Student: The target is an excisionase-family DNA binding domain protein from Desulfurispirillum indicum: MQDKLLPSECHVASSDKGMPDQLIGVNQIAEMLSISKDFVRKLDRTGEMPKSLKLGRRRLWKESEIEEWIARKLESRK

The starting antibody Fv, with heavy (HC) and light (LC) chains each numbered sequentially, is: VH: QVHLVQSGSELKKPGASVKVSCKASGYSIADYLMKWVRQAPGQGLEWMGWISAKANYPAYAQGFTGRFVFSLDTSVDTAFLEISSLKTEDTGIYYCATTEKPPTRPYLLQLYNKDVWGRGTLVTVSS VL: QSVLTQPPSASGTPGQSVNISCSGSSSNIENADVYWYQQLPGTAPKLLIYRNNERPSGVPDRFSGSKSDTSASLAISGLRSEDEADYYCATFDFDTMNGLFGGGTKLTVL

Structure prediction before any mutation:
């Protein structure tokens, strides 16, 4: 029985996309943040980013985890 | 291409409020990141912050976290800047700007790529 | 806090060259792209250089940008009287997650 709807649950509109979480690389993250690829690699090495997945020679991140990290970073600097 | 049409000049007294509009034509603002820039008389450009429907979050620069509110109304493709409790130092030209191409991802922070600017809205606050 | 520093003024004579500097930090210029804007009197800013050294269509090649470490430079060769304007550098600052403008440089062509 669901007799209450929390505001965050009312915003589950993103789930209507039905798409699997995307894996993105250094190039995509650099584009998202308007920073250099070398700086993305530095942030990864220093542990300032979400954990990466290493698939062979590729270093990838879940797009949802990067988006969540960006959102938290925006909130924390208030 | 995106064209940004800003509302007309405003003359206000200290303590009042103002709501500046920035209407996008050619594309839906739901797909765009809108940034706001202030220029006081005789002064330089001052970054106020940005808002994106895709990010579902406005971001305010330091100094703009109180009396300044960004909002979007996607039903009329219009971004708004509201300034409450106006002070004389709020006098200036307020520009909206966006990128030529809509972002392909939430939180795309290419805030200065190839961009399009409105002509500015003069807000004058005087007693 | 994060600041982009430009000289408040610059000058040159027609046909000569000038450079306008922009000093920042590792949280911005060193690790993010630099943009330059021209603002003619009474008009909105116009993008002049993007991604450090690229020109939008319609911007003459006598305008060029460069950066090294925490500093960027706008070079204007073959100065013309219509180049008399205010020039602003801009970049993204990762510490604030927002944009920055330099204080601006008023260029006078004598």
């Amino acid at each position: 029985m669901q007799d209450k709807l929390l505001p965050s649950e009312c915003h589950v509109a993103s789930s209507d996309k039905g798409m699997p979480d995307q894996l993105i690389g250094v190039n995509q993250i650099a584009e998202m943040l308007s920073i250099s690829k070398d700086f993305v690699r530095k942030l990864d090495r220093t542990g300032e980013m979400p954990k990466s997945l290493k698939l062979g020679r590729r270093r990838l991140w879940k797009e949802s985890e990067i988006e969540e990290w960006i959102a938290r970073k925006l909130e924390s600097r208030k | 291409q995106v064209h940004l049409v800003q509302s007309g000049s405003e003359l206000k007294k200290p303590g009042a409020s103002v709501k500046v509009s920035c209407k996008a034509s050619g594309y839906s603002i739901a797909d765009y990141l809108m940034k706001w820039v202030r220029q006081a008389p005789g002064q330089g450009l001052e970054w106020m912050g940005w808002i994106s429907a895709k990010a579902n979050y406005p971001a305010y620069a330091q100094g703009f976290t109180g009396r300044f509110v960004f909002s979007l109304d996607t039903s009329v493709d219009t971004a708004f800047l509201e300034i409450s409790s106006l002070k004389t130092e709020d006098t200036g030209i307020y520009y909206c700007a966006t990128t030529e191409k809509p972002p392909t991802r939430p939180y795309l922070l290419q805030l200065y790529n190839k961009d399009v600017w409105g002509r500015g809205t003069l807000v004058t606050v005087s007693s | 806090q994060s600041v982009l520093t430009q000289p408040p003024s610059a000058s040159g004579t027609p046909g000569q060259s000038v450079n306008i500097s922009c000093s920042g930090s590792s949280s911005n210029i060193e690790n993010a792209d630099v943009y330059w804007y021209q603002q003619l009197p009474g008009t909105a800013p116009k993008l002049l250089i993007y991604r450090n050294n690229e020109r939008p269509s319609g911007v003459p090649d006598r305008f060029s940008g460069s950066k090294s470490d925490t500093s960027a430079s706008l070079a204007i060769s073959g100065l013309r009287s219509e180049d008399e304007a205010d020039y602003y550098c801009a970049t993204f600052d990762f510490d604030t997650m927002n944009g920055l403008f330099g204080g601006g440089t008023k260029l006078t062509v004598l």

Tutor: Every structure and binding effect here is a computed prediction, not a measurement.

Student: The first candidate has LC N31→H and LC N98→W. In CDR-L1, LC N31 shares a backbone hydrogen bond with target S36 and packs against target F39; in CDR-L3, LC N98 grazes target R77. True or false: the pair weakens binding.

Tutor: True, predicted binding is weaker, so the start remains the incumbent. No reliable pose emerges, though the added rings may crowd the interface.

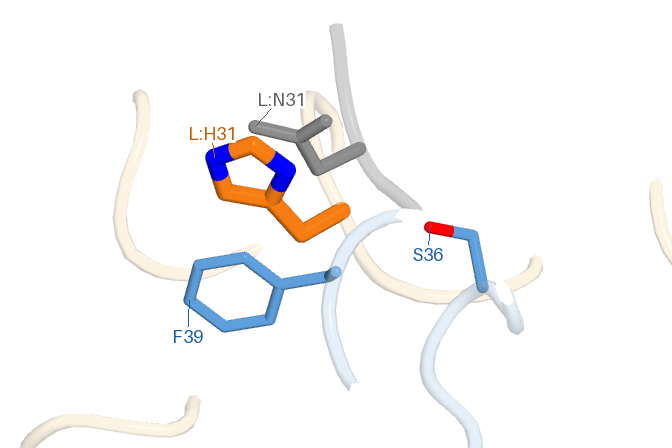
LC N31→H near target S36 and F39, with the old side chain gray, the new orange and target residues blue. In every panel, a dashed line is a polar contact in that particular model; the description keeps to bonds found in a majority of the models.

Student: Should HC R105→G with LC F94→S be considered a gain-of-binding candidate? HC R105, in CDR-H3, rests on target Q28 and M32; LC F94, in CDR-L3, on target F39, L43, W69 and K73.

Tutor: No, it loses much of its predicted binding, and its placement is uncertain. Serine probably cannot cover that largely hydrophobic patch, while glycine may loosen the HC loop.

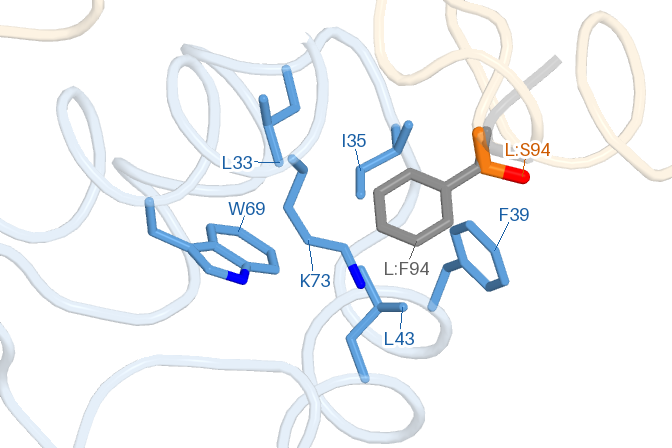
LC F94→S beside target F39, L43, W69 and K73.

Student: Does combining HC L108→V, LC N31→F and LC F94→L lose affinity? HC L108 only brushes target M32; both LC residues touch target F39.

Tutor: Yes, predicted affinity falls sharply, with no dependable pose. Leucine may fill the patch less well than phenylalanine, but the three effects are inseparable.

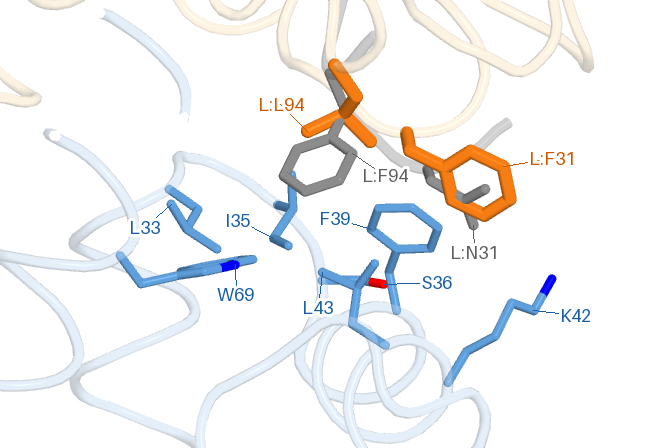
LC F94→L and LC N31→F around target S36, F39, L43 and W69.

Student: Are HC L111→I and LC F92→D likely to be harmful? HC L111 skims target S34, and LC F92 packs against target L33 and I35.

Tutor: Yes, the prediction is worse. HC I111 makes no lasting contact, LC D92 just reaches target S34, and some neighboring contacts rearrange. Aspartate presumably suits those greasy target residues poorly.

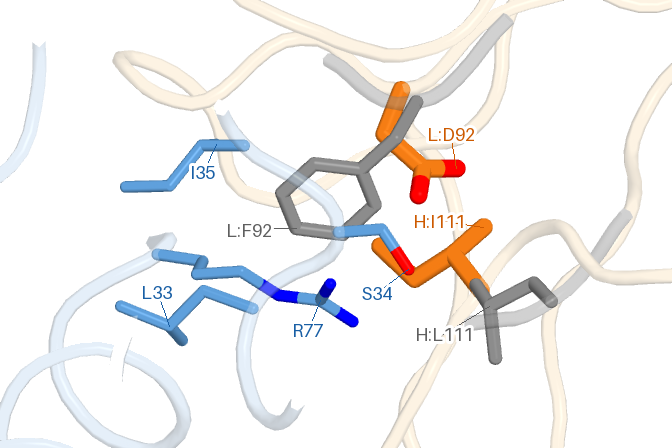
LC F92→D and HC L111→I with target L33, S34 and I35.

Student: What is the expected effect of HC Y57→T, HC R105→N and LC F94→I? HC Y57, in CDR-H2, lies against target L74 and E75; the others cover the target's M32 and F39 patches.

Tutor: They are expected to diminish binding greatly. No trustworthy pose shows why, but all three side chains shrink and two aromatic rings disappear.

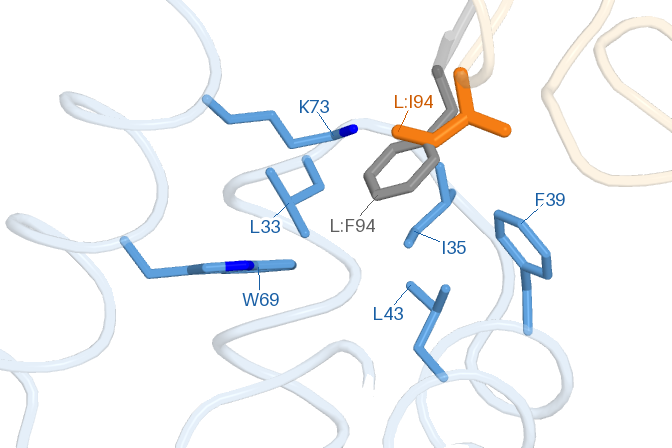
LC F94→I near target F39, L43 and W69, with the variant superposed on the earlier pose.

Student: Imagine the incumbent with HC L109→Q and LC M97→Q. HC L109 hydrogen-bonds to target M32, backbone to backbone, and touches target L33; LC M97 contacts target K73, L74 and R77. How would affinity compare?

Tutor: Predicted affinity is far lower, and the pose is unresolved. Polar amides are probably costly to bury against the target's leucines.

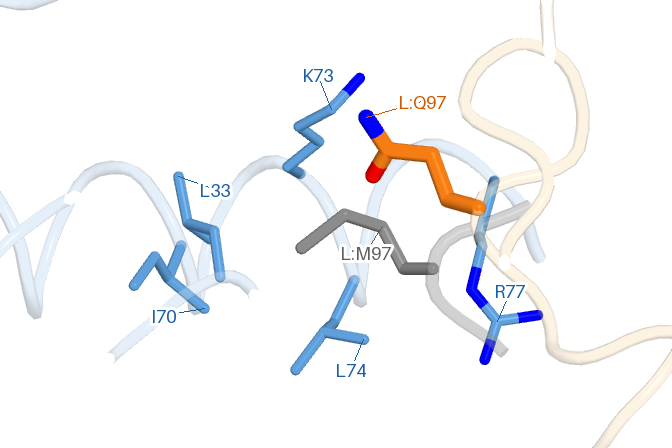
LC M97→Q near target K73, L74 and R77, with the variant overlaid on the earlier pose.

Student: True or false: HC Y57→W and LC F94→L, replacing the rings against target L74 and F39 respectively, weaken binding.

Tutor: True, it is predicted to be much weaker, without a credible pose. Every candidate replacing LC F94 so far fares badly, suggesting its ring matters, though none changes it alone.

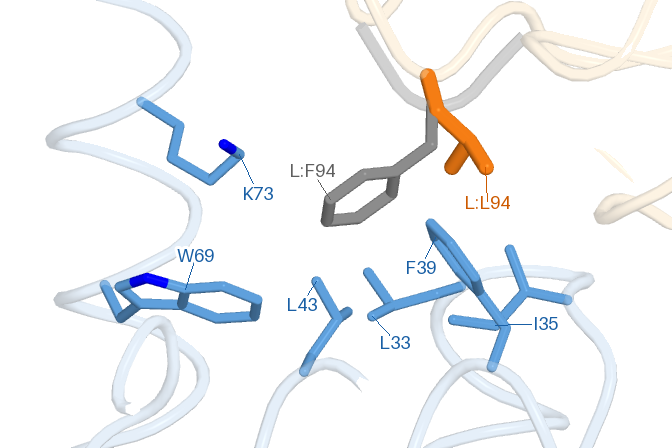
LC F94→L facing target F39, L43, W69 and K73.

Student: Do HC R105→Y, HC L108→S and LC N98→D give a gain of binding? The first packs on target Q28 and M32; the others lightly touch target M32 and R77, respectively.

Tutor: Yes, predicted binding improves, making this the incumbent. HC Y105 spreads across target I24, Q28, M32 and E63, HC S108 grazes target E31 and M32, and LC D98 forms a salt bridge with target R77. Broader packing and charge pairing may both help.

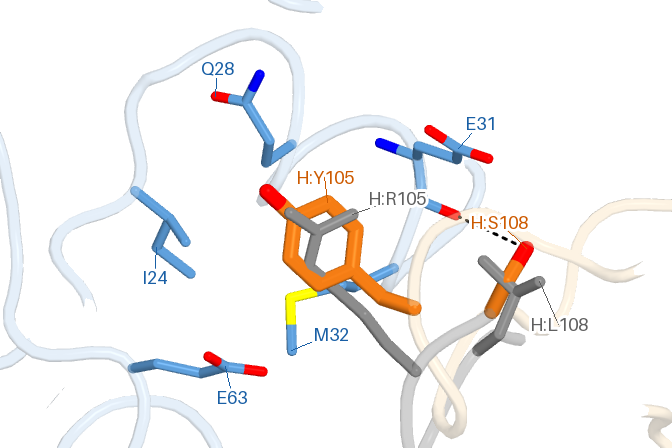
HC R105→Y and HC L108→S among target I24, Q28, M32 and E63.

Student: Does adding LC F92→I and LC T96→S lose affinity? LC F92 now only brushes target L33 and I35, while LC T96 has a backbone hydrogen bond with target R77.

Tutor: No, predicted affinity is about the same, and the incumbent stays. Both new residues make faint contact, and that bond disappears. The pose shifts, however, and fresh contacts, including a hydrogen bond from HC S108 to the backbone of target M32, may compensate.

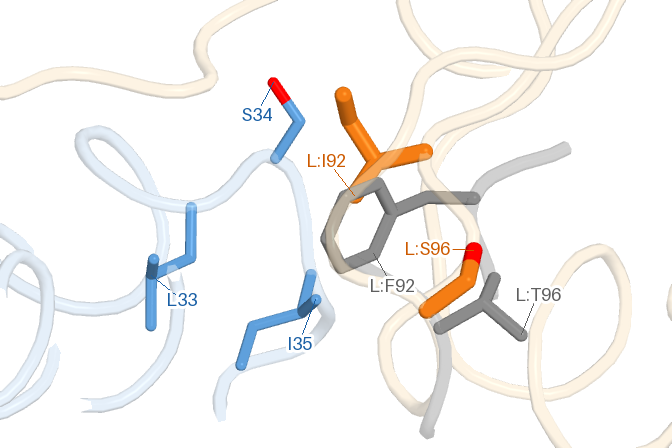
LC F92→I and LC T96→S with target L33, S34 and I35.

Student: Are HC Y105→H and HC S108→I likely to be harmful? The tyrosine spans target I24, Q28, M32 and E63; the serine skims target E31 and M32.

Tutor: No, likely neutral, so neither is kept. Both new residues pack against target M32, and HC H105 hydrogen-bonds to target E63, perhaps offsetting its smaller footprint.

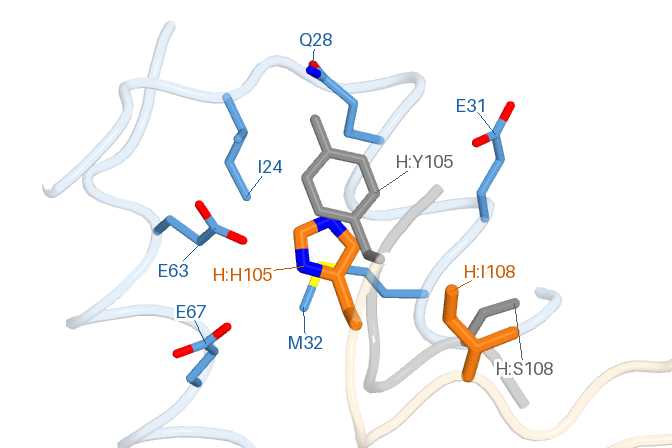
HC Y105→H and HC S108→I near target Q28, M32 and E63.

Student: What should I expect from HC S108→I, LC F92→E and LC T96→K? The originals lightly touch target M32, lightly touch target L33, and hydrogen-bond to target R77, respectively.

Tutor: Expect diminished binding. HC I108 packs on target I70, the new LC residues scarcely make contact, and both the R77 bond and HC L109's backbone bond to target M32 vanish. Since isoleucine is tolerated in the previous candidate, the new charges are likelier culprits.

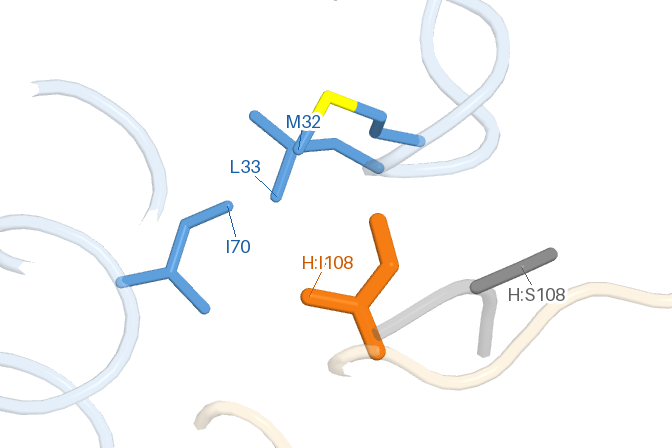
HC S108→I by target M32, L33 and I70, with the old binder superposed on the new pose.

Student: Imagine only HC Y105→K and LC D98→T, replacing the ring on target M32 and the salt bridge to target R77. How does affinity compare?

Tutor: It is predicted to be comparable, leaving the incumbent in place. HC K105 merely grazes target Q28, and LC T98 target R77. The contacts don't explain this tolerance, but neither old interaction seems essential.

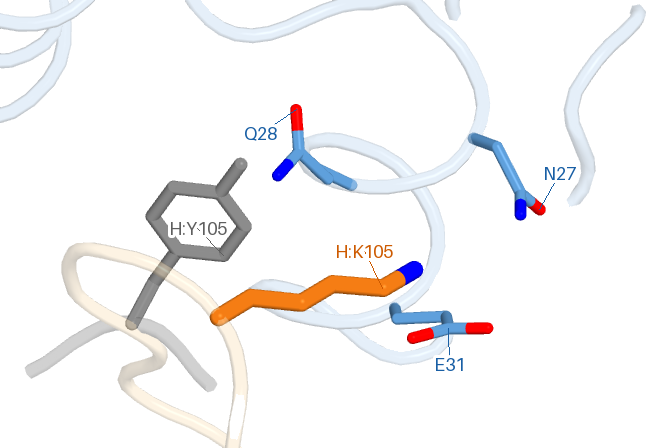
HC Y105→K near target N27, Q28 and E31, with the old binder overlaid on the new pose.

Student: True or false: HC Y105→S with LC Y35→T weakens binding. The HC tyrosine covers that same patch, while LC Y35, in CDR-L1, has no persistent target contact.

Tutor: False, predicted binding strengthens, and this becomes the incumbent. HC S105 hydrogen-bonds to target E63, and LC T35 stays out of contact. A small hydroxyl may suit this acidic edge, or the LC substitution may act indirectly.

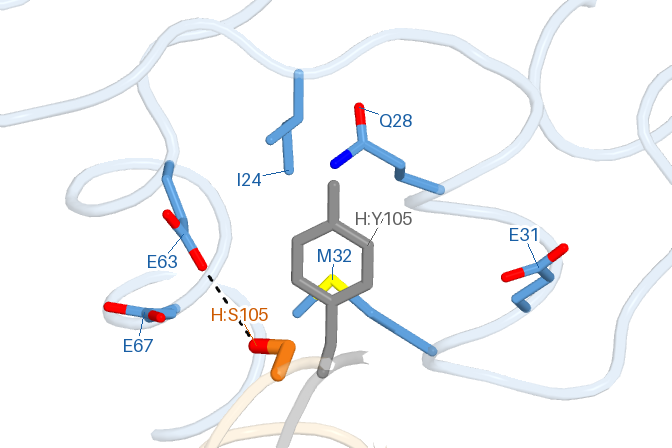
HC Y105→S beside target M32, E63 and E67.

Student: Is LC N31→R, LC F92→I and LC D98→K a gain-of-binding combination? In order, the originals contact target S36 and F39, brush target L33 and I35, and pair with target R77.

Tutor: No, the predicted loss is large, with no convincing pose. Lysine may repel target R77, and arginine may fit poorly near target F39 and K42. LC I92 is tolerated earlier, making it less suspect.

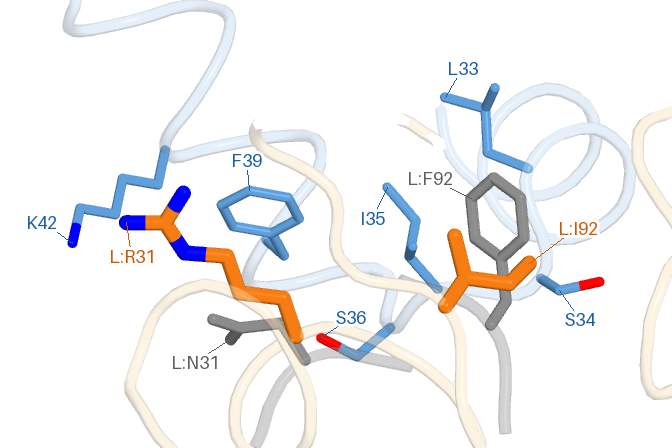
LC N31→R and LC F92→I around target I35, S36, F39 and K42.

Student: Do LC N31→I and LC M97→F lose affinity? The asparagine still meets target S36 and F39, and the methionine packs against target K73 and L74.

Tutor: No, they gain predicted affinity and are kept. LC I31 preserves both contacts, including the backbone bond. LC F97 extends the packing to target L33 and I70 and makes a backbone hydrogen bond with target R77, while HC Y107 also reaches target I70. Fuller hydrophobic burial is a plausible reason, though the pair shares the credit.

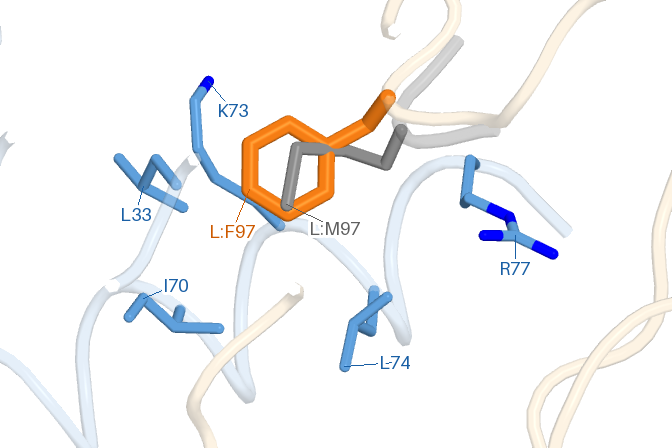
LC M97→F among target L33, I70, K73, L74 and R77.

Student: Which design is best overall?

Tutor: This last incumbent, with a confidently modelled interface and predicted binding far better than the start's. It carries HC R105→S, HC L108→S, LC N31→I, LC Y35→T, LC M97→F and LC N98→D: VH: QVHLVQSGSELKKPGASVKVSCKASGYSIADYLMKWVRQAPGQGLEWMGWISAKANYPAYAQGFTGRFVFSLDTSVDTAFLEISSLKTEDTGIYYCATTEKPPTSPYSLQLYNKDVWGRGTLVTVSS VL: QSVLTQPPSASGTPGQSVNISCSGSSSNIEIADVTWYQQLPGTAPKLLIYRNNERPSGVPDRFSGSKSDTSASLAISGLRSEDEADYYCATFDFDTFDGLFGGGTKLTVL

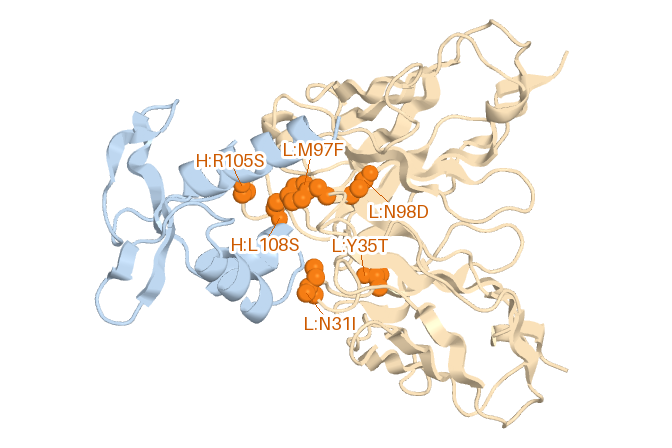
The final complex, with the target pale blue, the binder pale orange and substituted side chains as orange spheres.

Student: What does this target want from a binder?

Tutor: The predictions favor a hydrophobic center: phenylalanine at LC 94 against target F39, L43 and W69, another at LC 97 against target L33, I70 and L74, and leucine at HC 109. Aromatic HC W50, HC Y57 and HC Y107 line the target helix from E67 to E75. Backbone hydrogen bonds join HC L109 to target M32 and LC I31 to target S36, where a compact nonpolar side chain suits neighboring F39.

The edges are more forgiving. HC 105 accepts varied residues, with serine finally hydrogen-bonding to target E67, and aspartate at LC 98 complements target R77 without appearing indispensable. Though inferred from combined substitutions, the things to avoid are losing the LC F94 ring, burying polar groups at HC 109 or LC 97, acids at LC 92, rings or arginine at LC 31, and positive charge beside target R77.